Our target was a DUF2147 domain-containing protein from Alphaproteobacteria.

Target sequence: MILRAFRSACAALCLALGAISAAQAAEPTGTWLTQNGDAHIRIAKCGTGMCGTIVWLRDPVDPTTGEAPIDMRNPDPSKRGRKVMGLRIFAMTPDNNGAYSGPIYSTDDGNTYPAKITLRPDEYLEIQGCSGSVCGKELWRKVE

Starting nanobody, numbered sequentially along the chain: EVQLVESGGGLVQAGGSLRLSCVASGISLLFSRLAWYRQPPGNERDWVATISSFLIKYADSVKGRFTVSRDNAKNTLYLQMNSLEPEDTATYYCWDNGNKIWGQGTLVTVSS

Folding the sequences together gives this model.
């Protein structure tokens, strides 16, 4: 019957078009181990961007204080008591090159640096951060 | 050309102070776990201090006297050494764990 063939052809065409649209690049969501092994960072959608939060620490107890690590190098003294566990360290937005860009907070010195995250084909997450003209790269791997 | 270069070593009397620097070139220290080690004459290389993203740790023998810090804008690791003792005499090395690179060392001699 002509109507059944037309509906079947239309459904197949719509599914083919839908499949093409669904073949977009993978997103950097999930839980990632930092290259130095110090933390897991959970990356999740936040608006049109990606937010990273510390969800695990290799050293969950500061041996000097006997307590959970705190944001002790923050330049604002009122923020130094906040726990490192649960701290949001970035909120990045898509760039024109298939990556996400924005500032990353460094607990090392309490400063924020421009950074870019790129999901690699080998399933590592590349993190590039810059301090002035000097840039460094890390590879984060997915937590299994 | 990737290297770490320590400086600031020298001869100092007991009770004195020195500030060591470790400058990186060809690589960035941002995000790296960094450390100071020292090698006393005729002895093995000993851990002194570590600075990571979340913690600073010191060997018991230097706690309260030494302070590690970093300046990411200058790509530099520092070691402030106060109340120096003759037992602190050593060649001091910086270590970049992220890039797996040692510095060349700077000699500190503490006279009694």

Every structure and outcome here was computed, and no affinity was measured.

## Design 1: F54S

We began in CDR2 with F54S, which was predicted to weaken binding. The phenylalanine had nestled among target residues D38, A39, I54, L57, V84 and T107, a largely nonpolar patch. Serine touched only the target's L57 and P69, and was probably too small and polar to fill the space. The starting sequence remained our baseline.

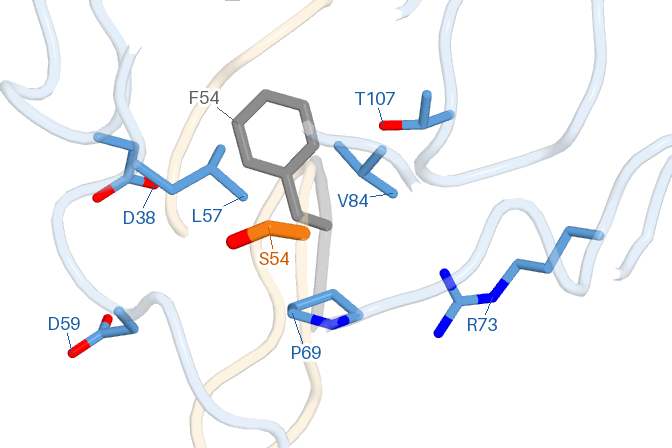
F54S beside target D38, L57 and V84, with the old side chain gray, the new one orange and target residues blue. These views use one predicted model apiece and draw its polar contacts as dashes; the text goes by what most predictions agree on, which may be fewer bonds.

## Design 2: F31M

In CDR1, F31M was predicted to weaken binding sharply. The ring had rested against the target's I104, G129 and E138, while the methionine variant could not be placed reliably. A flexible chain may be a poor substitute for a flat, rigid ring here.

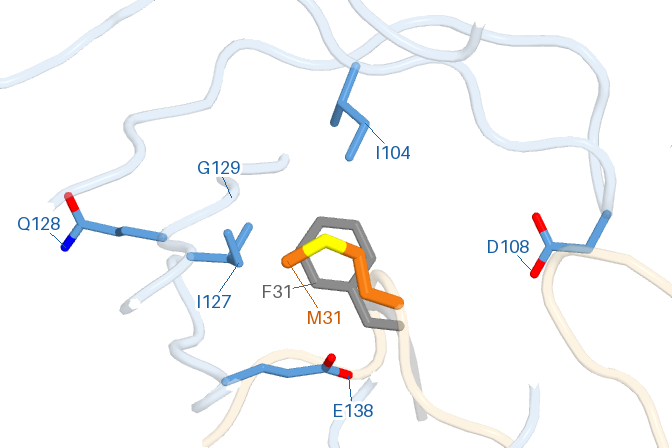
F31M with target I104, G129 and E138.

## Design 3: S53Y

Predicted binding was essentially unchanged by S53Y in CDR2. Serine had hydrogen-bonded to the target's T107 and D108. Tyrosine kept backbone bonds to both and reached target I89, Y105 and S106, but the binder's F54 lost touch with T107. The extra contacts brought no net benefit, so we kept serine.

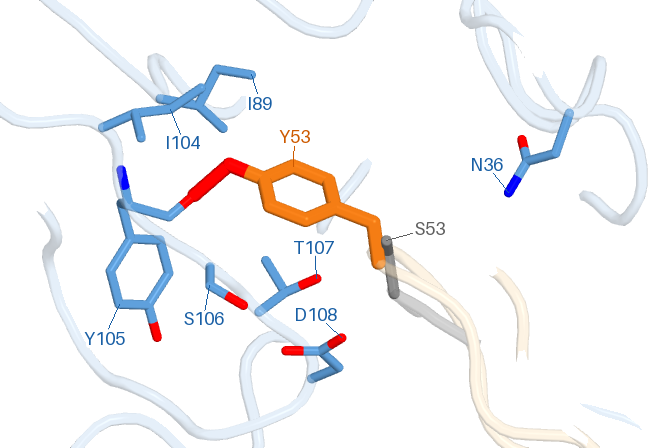
S53Y with target I89, Y105, T107 and D108.

## Design 4: S52Q

One position earlier, S52Q brought a large predicted weakening of binding. Serine had made a backbone hydrogen bond with the target's R73. With glutamine there was no trustworthy model of the complex, so crowding by the longer side chain was only a possible explanation.

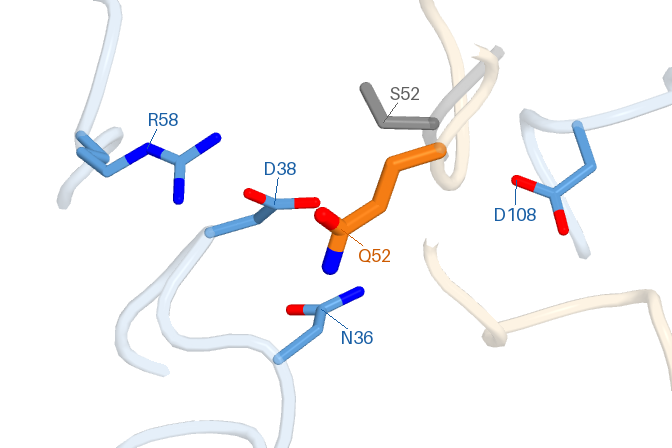
S52Q, laid onto the baseline pose, near target N36, D38 and R58.

## Design 5: L55P

L55P, also in CDR2, was predicted to weaken binding greatly. Leucine had lain against the target's D59, D62 and P69, and the variant's placement was uncertain. Proline restricts the backbone and removes its amide hydrogen, either of which might have disturbed the loop.

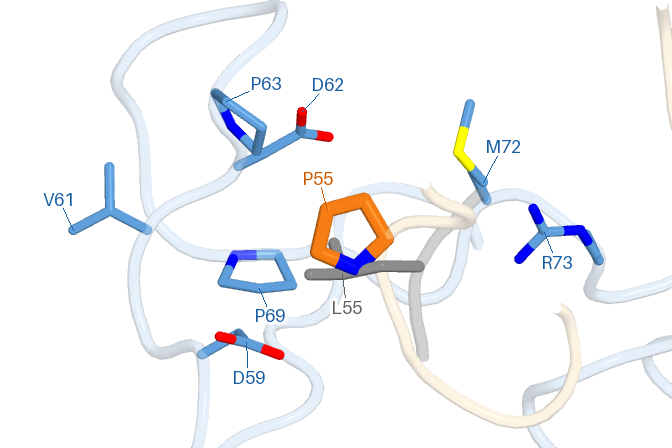
L55P with target D59, D62 and P69.

## Design 6: F31L

Back in CDR1, the prediction for F31L was much weaker binding. No dependable arrangement replaced the ring's contacts with target I104, G129 and E138. Leucine, like methionine, is nonpolar, which suggested that greasiness alone was insufficient.

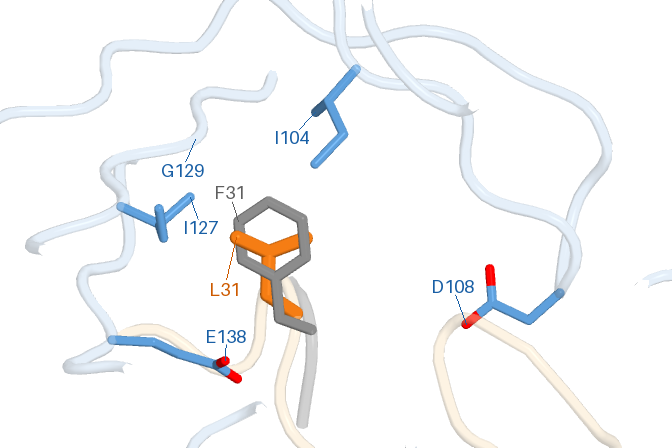
F31L with target I104, G129 and E138.

## Design 7: S52R

S52R was expected to weaken binding severely. Serine's backbone bond to target R73 gave way to a complex too uncertain to interpret. Although the target's acidic D38 and D108 lay nearby, arginine fared poorly, just as glutamine had, hinting at limited room.

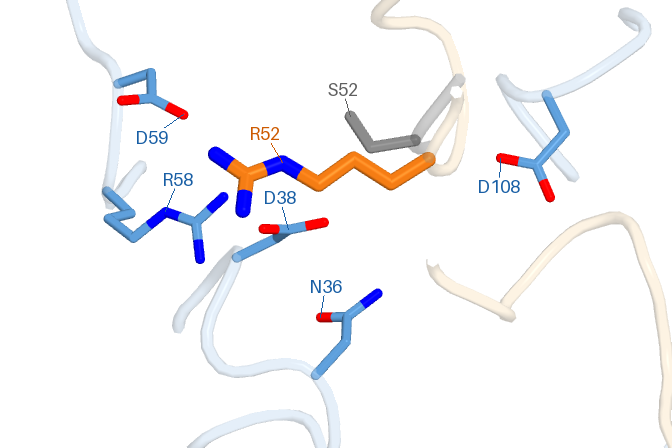
S52R, laid onto the baseline pose, near target D38, R58 and D108.

## Design 8: I56R

The CDR2 mutation I56R was predicted to strengthen binding. Isoleucine had leaned on the target's M72 and R73. Arginine formed a salt bridge with target D108, although it also sat near the like charge of R73, and the binder's S53 lost its bonds to D108. Its longer reach may have helped, and this design became the baseline.

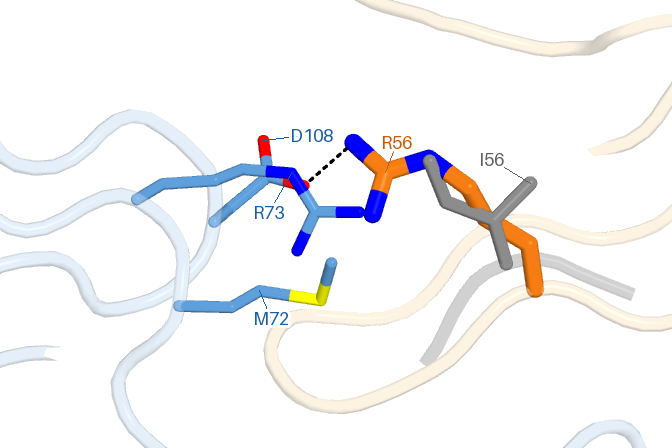
I56R with target M72, R73 and D108.

## Design 9: F31K

On that background, F31K weakened predicted binding by a wide margin. F31 had been touching target I104 and making a backbone hydrogen bond with N36. The lysine variant had no credible placement. A flexible, charged chain apparently could not replace the ring, even with the target's acidic E138 nearby.

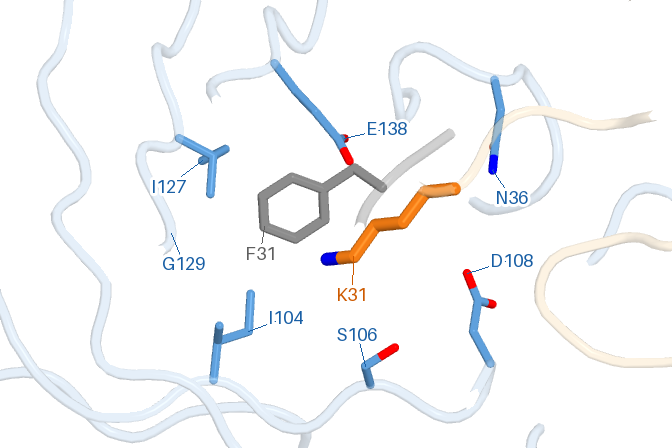
F31K with target N36, I104 and E138.

## Design 10: R56M

R56M left predicted binding about where it was. Methionine rested against target M72, giving up both the salt bridge to D108 and the unfavorable closeness to R73. The binder's S53 also gained hydrogen bonds to target N36 and D38. Positive charge therefore seemed dispensable, and a long, unbranched chain may have been what both residues offered. Arginine stayed.

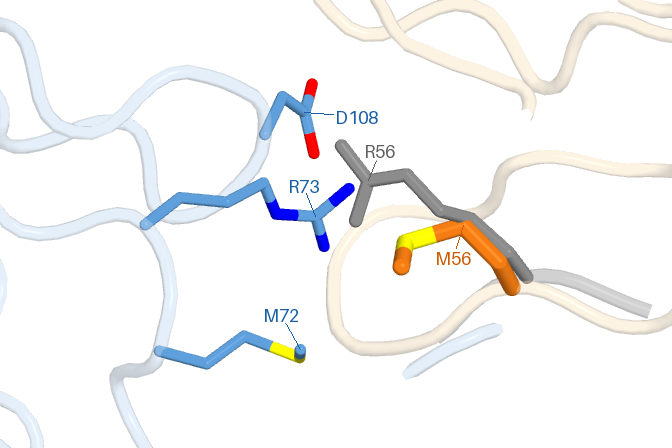
R56M with target M72, R73 and D108.

## Design 11: L55S

With L55S, the design was predicted to bind more strongly. Leucine had merely touched the target's D59, whereas serine also hydrogen-bonded to it, and a hydroxyl plausibly suits a carboxylate better than a hydrocarbon does. Elsewhere, binder S52 gained a hydrogen bond to target D38 as binder R33 lost its salt bridge there. The baseline now carried L55S+I56R.

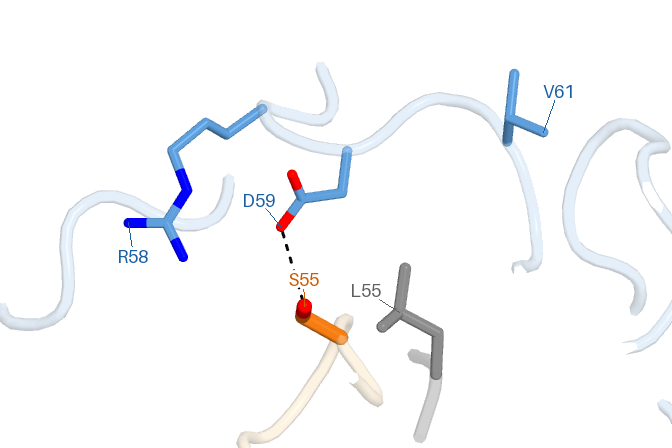
L55S with target R58, D59 and V61.

## Design 12: L29F

L29F, in CDR1, was predicted to strengthen binding. Neither side chain made lasting contact with the target, so direct contacts did not explain the result. New hydrogen bonds linked the binder's F54 backbone, D71 and N72 to target D38, N111 and D108, respectively, while binder R56 lost its salt bridge. The ring may have adjusted how the loops sat. We carried L29F forward.

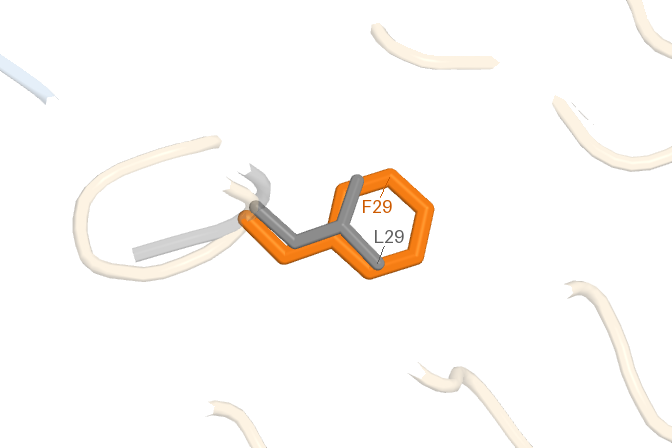
L29F, with no target residue close enough to be drawn.

## Design 13: S32N

Further along CDR1, S32N made no appreciable difference to predicted binding. Serine and asparagine each only grazed the target's N36, so the position seemed peripheral. The baseline kept serine.

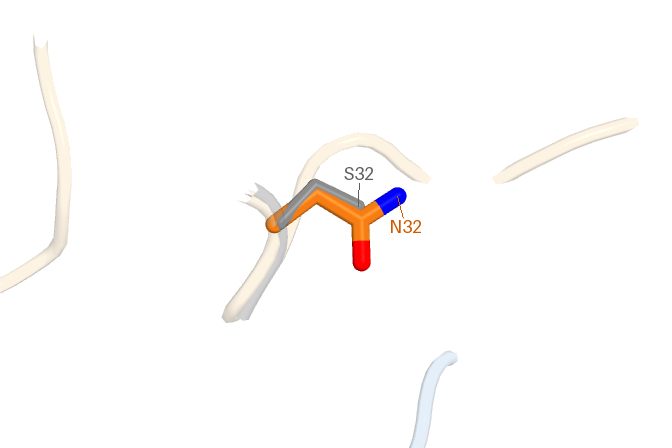
S32N, with no target residue close enough to be drawn.

## Design 14: G98D

Predicted binding also held steady with G98D in CDR3. Glycine had no persistent target contact, and aspartate just brushed target Q35 and N36. The binder's R56 regained its salt bridge with target D108 without any clear benefit, and we left the mutation behind.

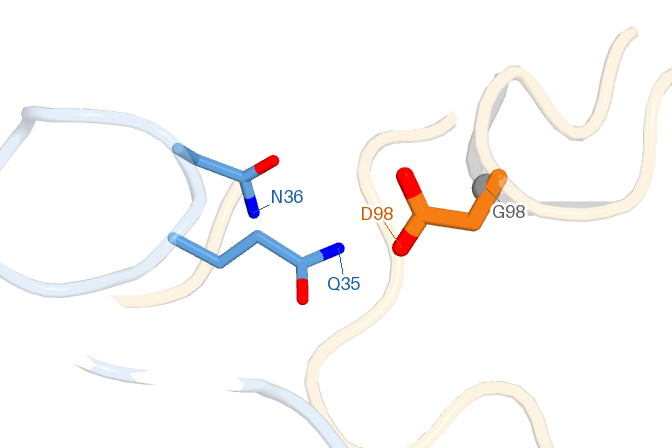
G98D with target Q35 and N36.

## Design 15: F54Y

Adding a hydroxyl through F54Y was predicted to weaken binding substantially. Tyrosine hydrogen-bonded to the backbone of target D38 and touched D59, P69 and V84, but left A39 and I54, which phenylalanine had reached. Binder S52 also lost its bond to target D38. Together with the serine result, this suggested that the site favored a large, wholly nonpolar side chain.

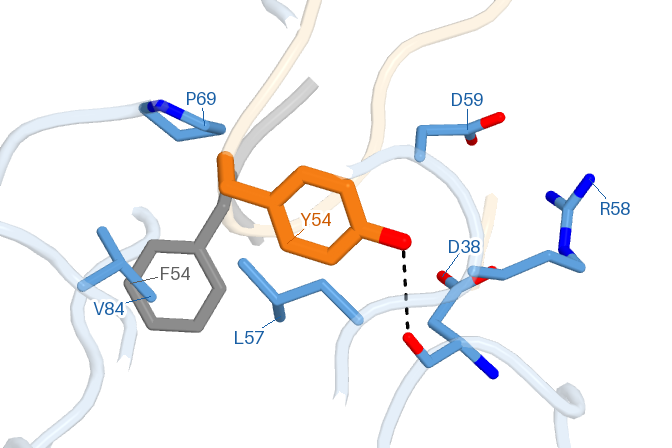
F54Y, with the old binder laid onto the new pose, near target D38, L57 and V84.

## Design 16: F31L

Tried again on the current baseline, F31L was still predicted to weaken binding markedly. Phenylalanine now spread across target I127, G129, G136, K137 and E138, with a backbone bond to N36. Leucine retained only I127 and E138, and the binder's S55 lost its bond to target D59. The broad ring probably covered these strands in a way leucine could not.

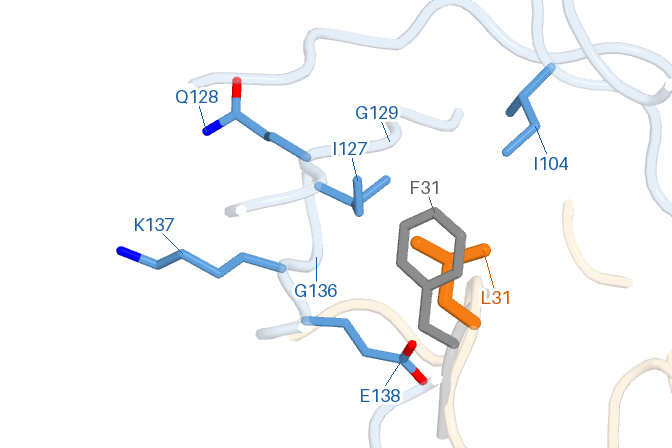
F31L with target I127, G129, G136, K137 and E138.

## Design 17: S55P

For S55P, we saw a steep drop in predicted binding. Proline still touched the target's D59 but could not donate the hydrogen bond serine had made, and binder F54 lost its backbone bond to target D38. Since proline had also fared badly in place of leucine, backbone restriction likely contributed.

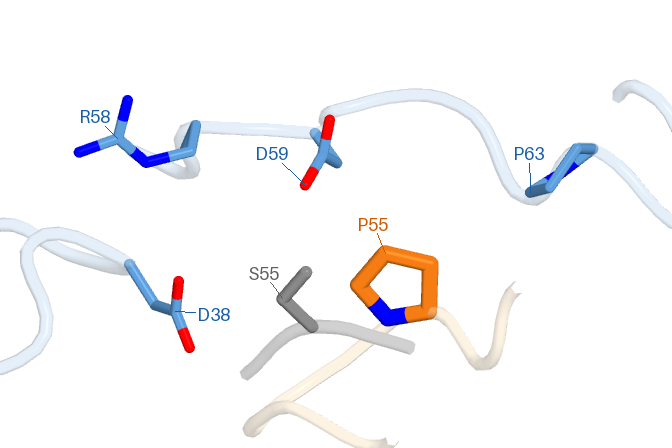
S55P with target D38, D59 and P63.

## Design 18: R56T

R56T was predicted to weaken binding considerably. Arginine had been hydrogen-bonding to the backbone of target D108. Threonine instead made a backbone bond with target T64, and the whole nanobody shifted, taking its S28 away from target V134 and C135. Like isoleucine, threonine branches close to the backbone, and it may have lacked the reach of arginine or methionine. The baseline stood.

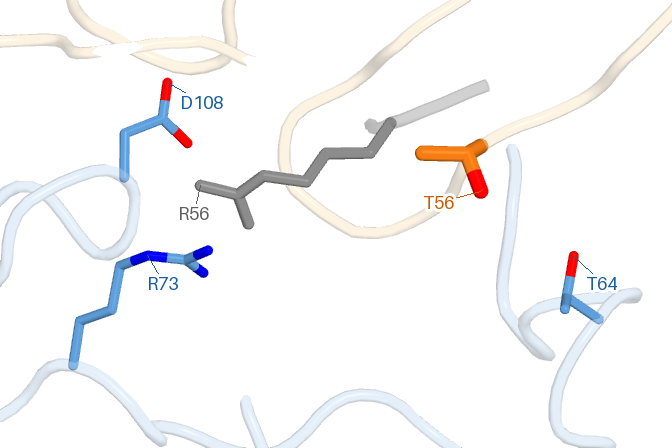
R56T with target T64, R73 and D108.

## What the predictions favored

The best design was L29F+L55S+I56R, with a confidently modelled interface and much stronger predicted binding than the start.

Its sequence: EVQLVESGGGLVQAGGSLRLSCVASGISFLFSRLAWYRQPPGNERDWVATISSFSRKYADSVKGRFTVSRDNAKNTLYLQMNSLEPEDTATYYCWDNGNKIWGQGTLVTVSS

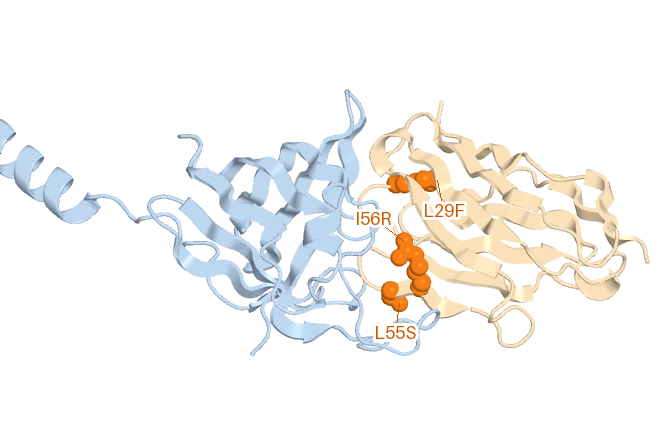
The whole complex, with the target pale blue, the binder pale orange and the side chains that differ from the start as orange spheres.

The predictions favored phenylalanine at binder positions 31 and 54. F31 covered the target's strands around I127, G129 and E138, while F54 sat against target A39, I54 and L57. Every replacement tried at either position weakened predicted binding. Phenylalanine was also preferred to leucine at binder position 29, apparently indirectly.

The target's acidic residues were met by polar partners. Binder S52 and S55 hydrogen-bonded to D38 and D59, and binder position 56, near D108, did best with a long, unbranched arginine or methionine. The binder's K57 and framework R70 formed salt bridges with target D59 and D108, and framework residues 71 to 73 met target D109, N111, Y113 and S131, though none of these positions was varied.

The changes tried at binder positions 32, 53 and 98 made little difference. On these predictions, a binder should avoid long side chains at 52, proline at 55, threonine at 56, and nonaromatic residues at 31, and should keep position 54 large and free of hydroxyls.